# Reading a nanobody's interface with an endonuclease domain-containing protein

The target, an endonuclease domain-containing protein from Hyphomicrobiales: MRTSAEVKLWNELRAHRLMGLGFRRQFPIAGYIVDFACSEKKLIVEVDGSQHGQGDAVAGDAARTLRLEQDGWTVLRFWNDDIIPDIDNVCQHIVIAAGLGRASE

The starting nanobody: EVQLVESGGGLVQPGGSLRLSCAASGFTVFIFQMHWVRQAPGKGLEWIGRIFGFLKPRYAPSLKSLVTISRDNSKNTLYLQMNSLRAEDTATYYCVRDLTREGGIGTGHWGQGTTVTVSS

All structures and outcomes here are model predictions, not experimental findings. Residues are numbered sequentially along each chain, not by an antibody scheme.

The target's site centres on a strand, T74 to F78, followed by W79 and the acidic D81 and D82. One flanking helix carries D61, A62, T65, L66 and E69; another carries N89, H93, I96 and A97. The binder reaches this surface mainly through its three loops, CDR1 to CDR3.

## Trial 1: Q33E and F54L

Binder Q33, in CDR1, hydrogen-bonds to the target's W79 and R77 backbone. F54, in CDR2, rests against target N89, Q92 and I96. With these replacements, would the complex be more or less stable?

Result: Less stable, as modelled, so the starting design stays.

E33 loses the backbone bond and sits near target D82, while L54 no longer reaches target I96. Charge repulsion and thinner packing may both contribute.

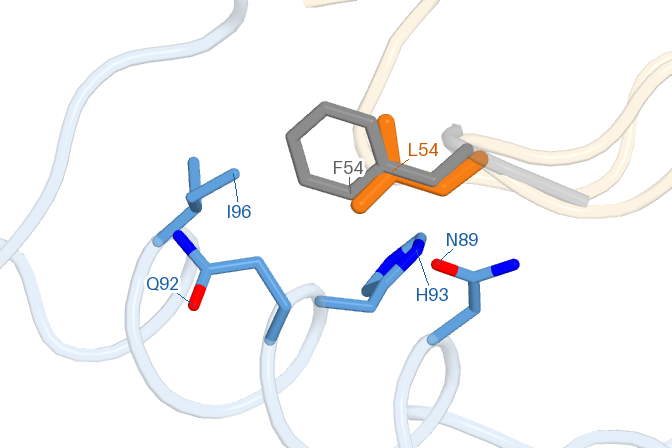
F54L beside target N89, Q92, H93 and I96, with the old side chain gray, the new one orange and target residues blue. Here and below, any dashes link polar atoms that lie close in one sampled model; the text goes by what most predictions agree on, which may be fewer bonds.

## Trial 2: R97G and T100I

In CDR3, binder R97 forms a salt bridge with target E69, and T100 grazes target D48 and D61. Would this variant be preferred over the best design so far?

Result: No, the starting design is predicted to bind better.

Neither new residue holds a lasting contact. Glycine cannot pair with an acid, so the missing salt bridge is the likeliest cost.

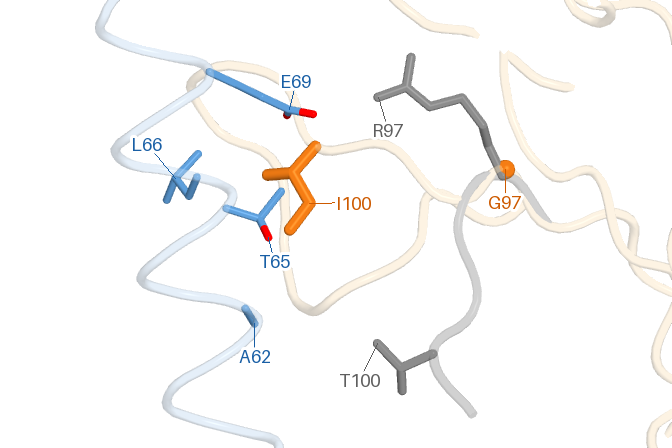
T100I and R97G near target A62, T65, L66 and E69, with the old binder laid onto the new pose.

## Trial 3: F52Y and R101F

Binder F52, in CDR2, lies against target R77, F78 and H93. R101, in CDR3, contacts target D48, G49 and W79 and pairs with D81. For binding, keep or toss?

Result: Keep; predicted binding improves, and both replacements carry forward.

The pose shifts. Y52 retains its packing and adds a hydrogen bond to the target's R77 backbone, while F101 settles against target G55 and A57. Either the added hydroxyl or the new nonpolar contact could be responsible.

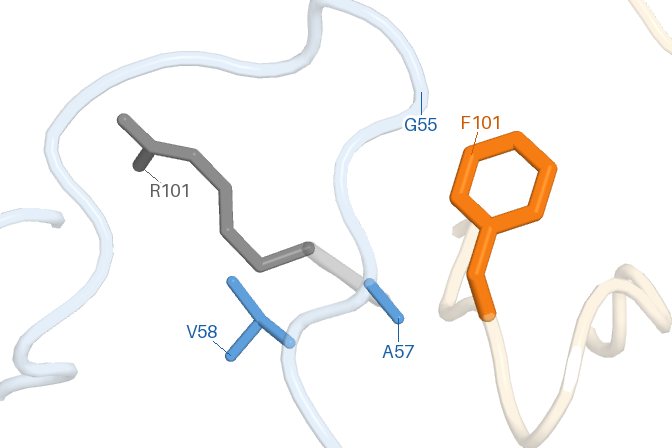
R101F near target G55, A57 and V58, with the old binder laid onto the new pose.

## Trial 4: Y52R and F54Y

Binder Y52 bonds to the target's strand, and F54 covers target N89, Q92, H93 and I96. What are these replacements likely to do to binding?

Result: They are predicted to diminish it greatly.

In a shifted pose, R52 pairs with target D82 and Y54 bonds to target S104, but binder Q33 loses its bond to the strand. The new polar contacts may not repay the cost of drawing a charge into a pocket suited to a ring.

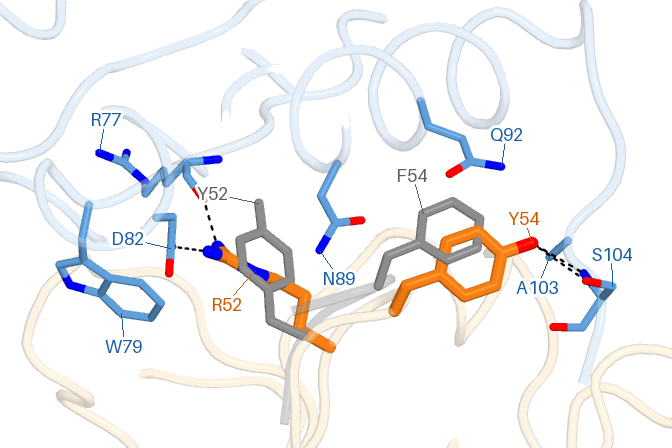
F54Y and Y52R among target R77, W79, D82, N89 and S104.

## Trial 5: R50L and F101S

Binder R50, in CDR2, leans on target W79 and forms a salt bridge with D82. F101 meets target G55 and A57. Would the complex become more or less stable?

Result: About equally stable, by prediction; neither replacement is adopted.

L50 has no lasting contact, and S101 only brushes target A57 and A59. New packing by binder F30 and I31 on target H93 may offset the losses.

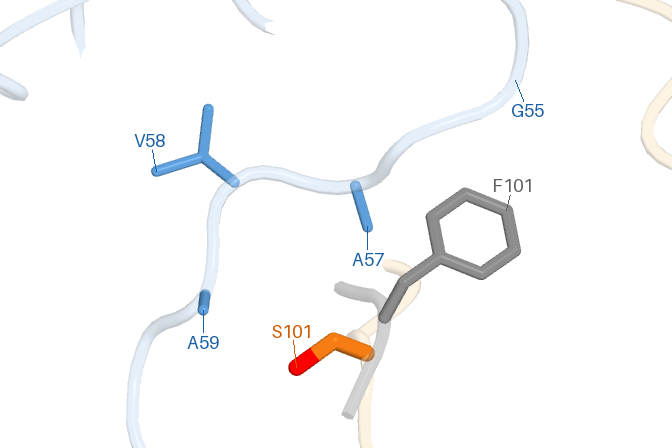
F101S beside target G55, A57, V58 and A59.

## Trial 6: Y52K and F101M

Binder Y52 sits among target R77, F78 and H93, and F101 against target G55 and A57. Would this variant be preferred for engaging the target?

Result: No, the best design so far is predicted to bind far better.

The variant cannot be placed reliably, so its contacts are unknown. A flexible, charged lysine plausibly substitutes poorly for the ring at 52, though M101 may share the cost.

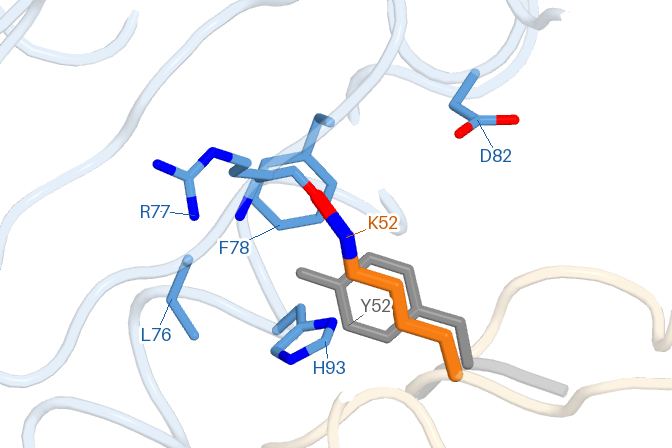
Y52K with target L76, R77, F78, D82 and H93.

## Trial 7: I31L and D98G

In CDR1, binder I31 bonds through its backbone to target H93 and touches I96 and A97. In CDR3, D98 lies near the like-charged target E69. Keep this pair or toss it?

Result: Toss; computed binding worsens.

L31 keeps the bond but loses target I96, and G98 makes no stable contact. Altered branching at 31 or a looser CDR3 may outweigh any relief from repulsion.

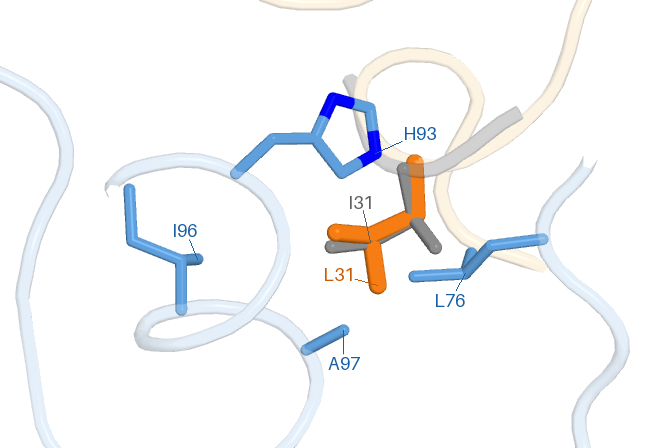
I31L beside target L76, H93, I96 and A97.

## Trial 8: Q33E and Y52S

Binder Q33 and Y52 both hydrogen-bond to the target's R77 backbone, and Y52 also contacts target F78 and H93. What is the likely effect on binding?

Result: A large predicted loss.

No trustworthy arrangement of the complex emerges. Serine probably leaves the ring's space unfilled, while glutamate brings negative charge toward an acidic patch.

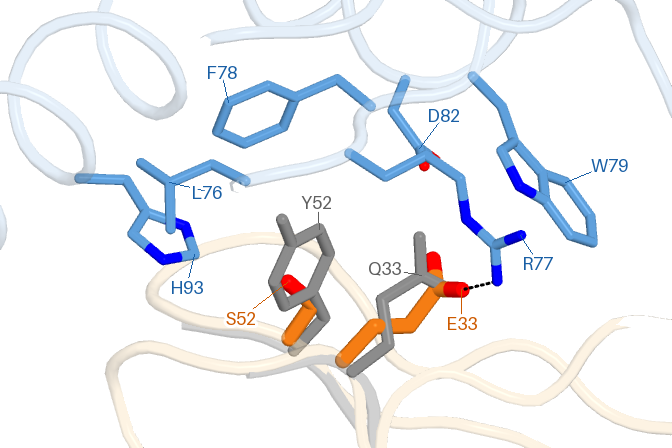
Y52S and Q33E with target R77, F78, W79, D82 and H93.

## Trial 9: Q33E and F101R

Binder Q33 holds the target's R77 backbone, and F101, here reverting to arginine, touches target G55 and A57. Would the complex gain or lose stability?

Result: It is predicted to lose stability.

The pose shifts, with R101 lying against target W79 and E33 scarcely reaching it. Binder R50 and R58 both lose their packing on that tryptophan, which may add to the cost of the missing backbone bond.

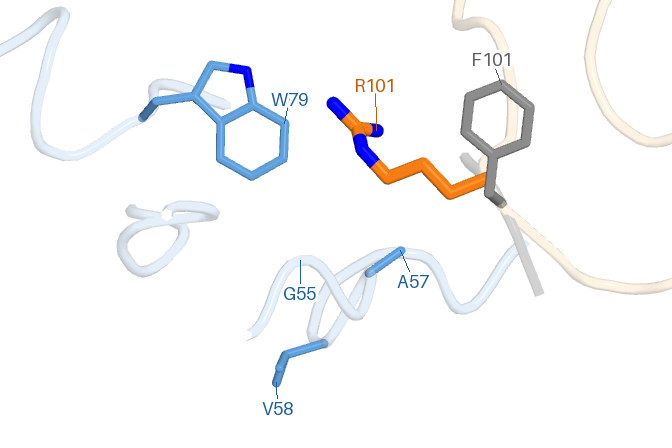
F101R with target G55, A57, V58 and W79.

## Trial 10: R97N and E102Y

Binder R97 pairs with target E69, while E102, also in CDR3, skims target G60, D61 and A62. Would this variant be favored over the best design so far?

Result: No, its modelled binding is much weaker.

Y102 finds target A59, but N97 has no regular partner. Asparagine is short and neutral, and the tyrosine's contact seemingly cannot make up for the salt bridge.

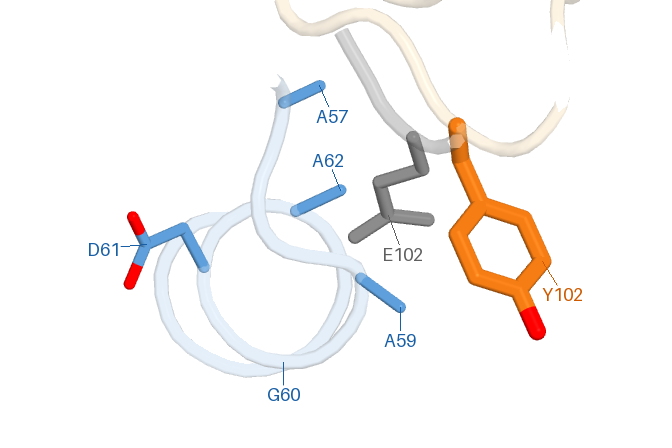
E102Y near target A57, A59, G60, D61 and A62.

## Trial 11: R97N and T100R

Binder R97 bridges to target E69, and T100 lightly touches target V58 and A62. In binding terms, keep or toss?

Result: Toss; binding is expected to worsen.

N97 gives up the bridge. R100 lies against target D61 and A62 but near the positive R77, which now pairs with binder D98. An arginine elsewhere in the loop apparently does not substitute for one at 97.

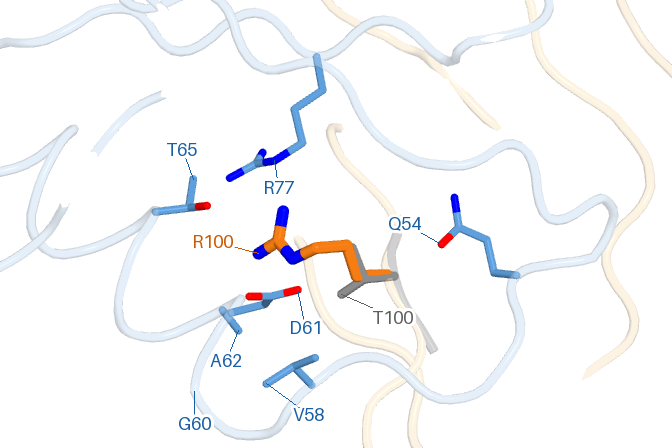
T100R among target V58, D61, A62, T65 and R77.

## Trial 12: Y52F and F54N

Binder Y52 bonds to the target's R77 backbone, and F54 spreads over target N89, Q92, H93 and I96. What are these replacements likely to do to binding?

Result: Likely enhance it, by prediction; both carry forward.

F52 loses the bond but stays against target F78 and H93, while N54 merely grazes target N89. Binder L55 gains packing on target F78 and N89, and binder F30 on target H93. A smaller residue at 54 may let its neighbours seat better.

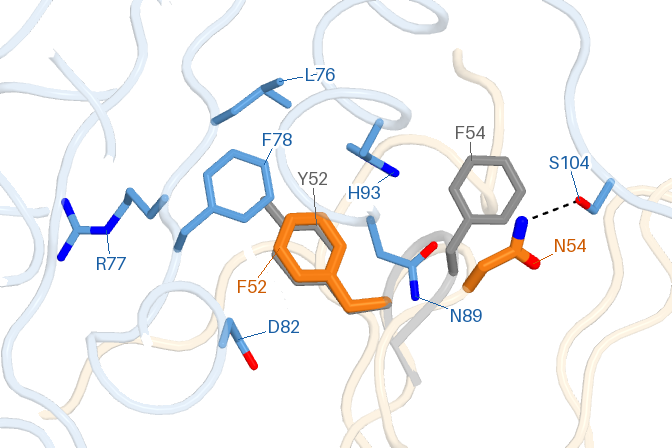
Y52F and F54N with target R77, F78, N89, H93 and S104.

## Trial 13: Q33E and E102I

Binder Q33 bonds to the target's R77 backbone, and E102 now bonds to the backbone of target D61 and A62. Would the complex be more or less stable?

Result: Far less stable, as computed.

Both new residues make only glancing contact. Isoleucine's side chain cannot hydrogen-bond, and charged glutamate cannot donate a bond as glutamine does, so losing both attachments probably explains the drop.

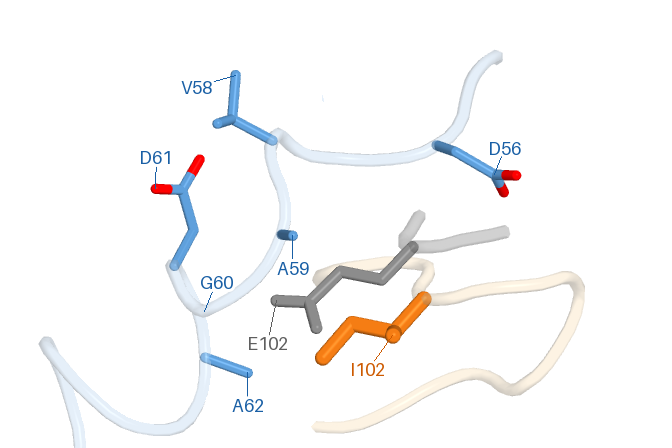
E102I near target D56, G60, D61 and A62.

## Trial 14: I31V and L55H

Binder I31 contacts target H93 and A97. L55, in CDR2, nestles among target F78, D82, N89 and V90. Would this variant be the preferred partner?

Result: No, the best design so far is expected to bind much better.

V31 keeps the same contacts, and H55 even adds hydrogen bonds to target N89 and H93. The contacts do not explain the loss, although burying a polar ring in leucine's place could be costly.

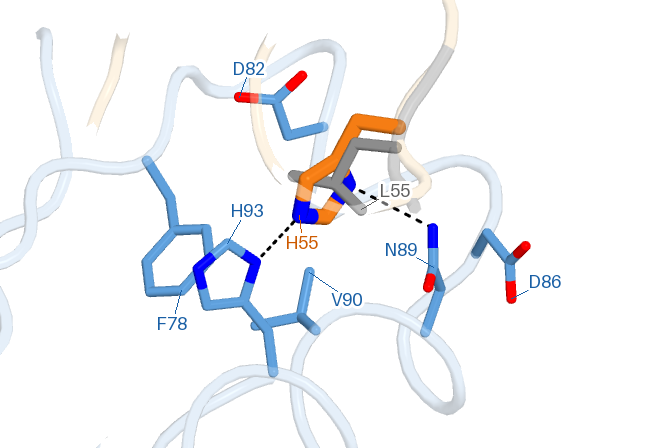
L55H among target F78, D82, N89, V90 and H93.

## Trial 15: R50H and E102M

Binder R50 engages target W79 and D82, while E102 holds the backbone of target D61 and A62. Keep these replacements or toss them?

Result: Toss; predicted binding worsens sharply.

H50 hydrogen-bonds to target D82, but that acid loses its salt bridges to both binder 50 and R58. M102 trades its backbone bonds for packing on target A57 and A59. Either set of polar losses could matter.

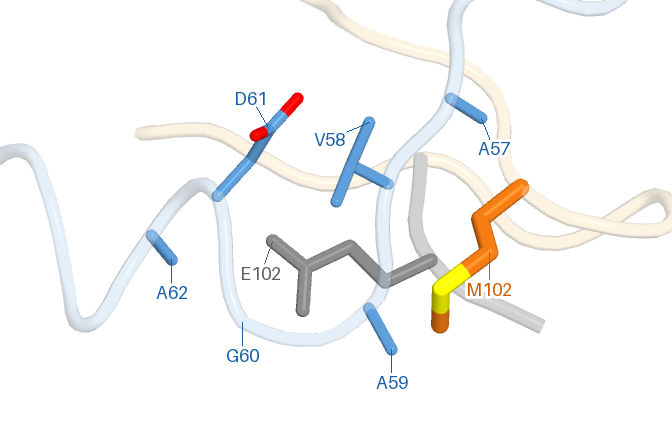
E102M beside target A57, A59, D61 and A62.

## Trial 16: I31L and G53N

Binder I31 meets target H93 and A97, and G53, in CDR2, just reaches that same histidine. What should happen to binding?

Result: It is predicted to fall steeply.

L31 adds packing on target H93, and N53 bonds to target N89 and H93. However, binder F30 loses target H93 and I96, and binder F32 loses target T74. The new side chains may crowd CDR1 out of place.

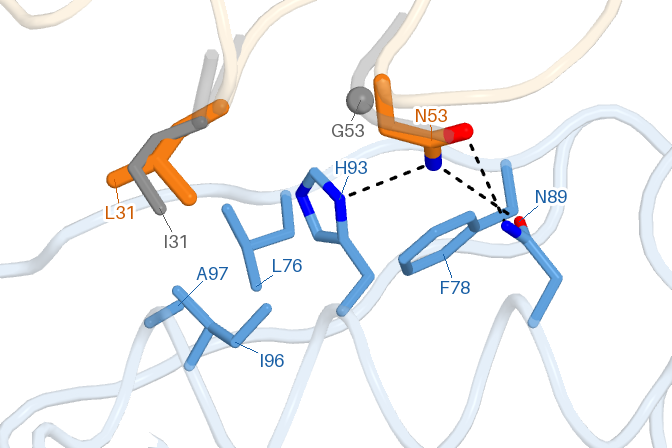
I31L and G53N with target L76, F78, N89, H93 and A97.

## Trial 17: Q33M and T100G

Binder Q33 bonds to the target's R77 backbone, while T100 brushes target A57, D61 and R77. Would these replacements make the complex more or less stable?

Result: More stable, as modelled; both carry forward.

M33 exchanges the bond for packing on target W79. G100 makes little contact, but binder L99 now lies against target A62, T65 and L66. Methionine may suit the tryptophan's nonpolar surface, and glycine may let CDR3 bend toward the helix.

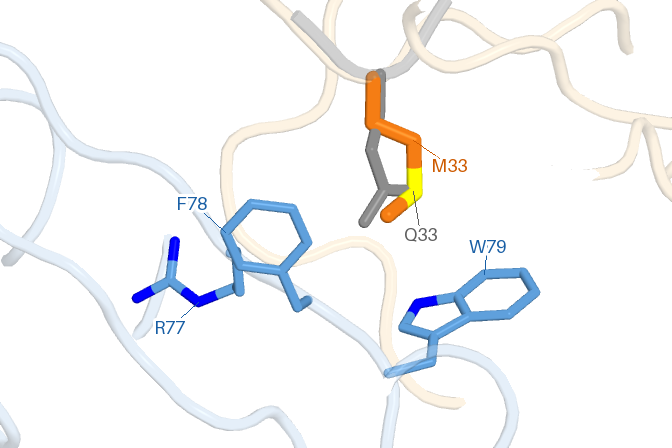
Q33M beside target R77, F78 and W79.

## Trial 18: N54T and R97N

Binder N54 now hydrogen-bonds to target S104, and R97 still pairs with target E69. Would this variant be preferred over the best design so far?

Result: No, it is predicted to bind far less well.

T54 turns to the target's N89 backbone, Q92 and H93. N97 has no lasting contact, and binder L99 slips off target A62. The lost salt bridge is again a likely cause, though threonine may contribute.

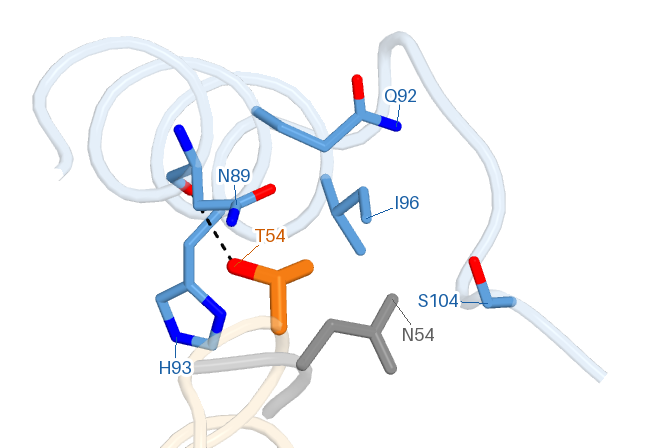
N54T with target N89, Q92, H93, I96 and S104.

## Trial 19: M33F and R50Y

Binder M33 and R50 both rest on target W79, and R50 also pairs with target D82. For binding, is this one to keep or toss?

Result: Toss; computed binding is far worse.

The model finds no dependable placement, so there are no contacts to interpret. Two rigid rings may overcrowd the space beside the tryptophan.

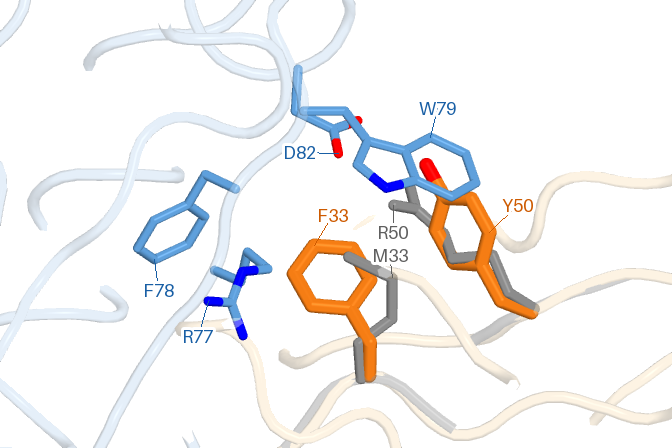
R50Y and M33F near target R77, F78, W79 and D82, with the variant laid onto the earlier design's pose.

## The resulting design: Q33M, F54N, T100G and R101F

The best design overall comes from trial 17: EVQLVESGGGLVQPGGSLRLSCAASGFTVFIFMMHWVRQAPGKGLEWIGRIFGNLKPRYAPSLKSLVTISRDNSKNTLYLQMNSLRAEDTATYYCVRDLGFEGGIGTGHWGQGTTVTVSS

It is predicted to bind far better than the starting design, and its interface is modelled with confidence. Binder position 52 has returned to its original phenylalanine.

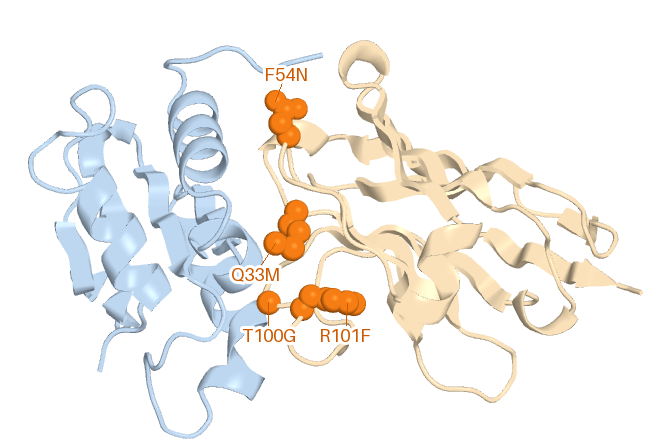
The whole final complex, with the target pale blue, the binder pale orange and side chains that differ from the start as orange spheres.

## What this target wants

Because replacements come in pairs, preferences at single positions are inferences. At the centre, the predictions favor phenylalanine or tyrosine at binder 52, against target F78 and H93, with leucine at 55 alongside. They favor flexible, nonpolar methionine at 33 on target W79, and binder F30 and I31 along the helix bearing target H93 and I96.

On the other helix, they favor binder R97 paired with target E69, and L99 against target A62, T65 and L66, with glycine at 100. Binder R50 and R58 meet target D82, although one variant with leucine at 50 holds level. Asparagine at 54 and phenylalanine at 101 accompany gains, but F101 has no steady contact in the final complex. Glutamate at 102 seems worth retaining, though it ends near the like-charged target D61.

The predictions argue against glutamate at 33, charged or small residues at 52, rings at 50, and any loss of R97. Variants altering binder I31, G53 or L55 also fare poorly, even when they add hydrogen bonds. Overall, the predictions favor well-seated nonpolar side chains and a precisely placed charge over simply adding contacts.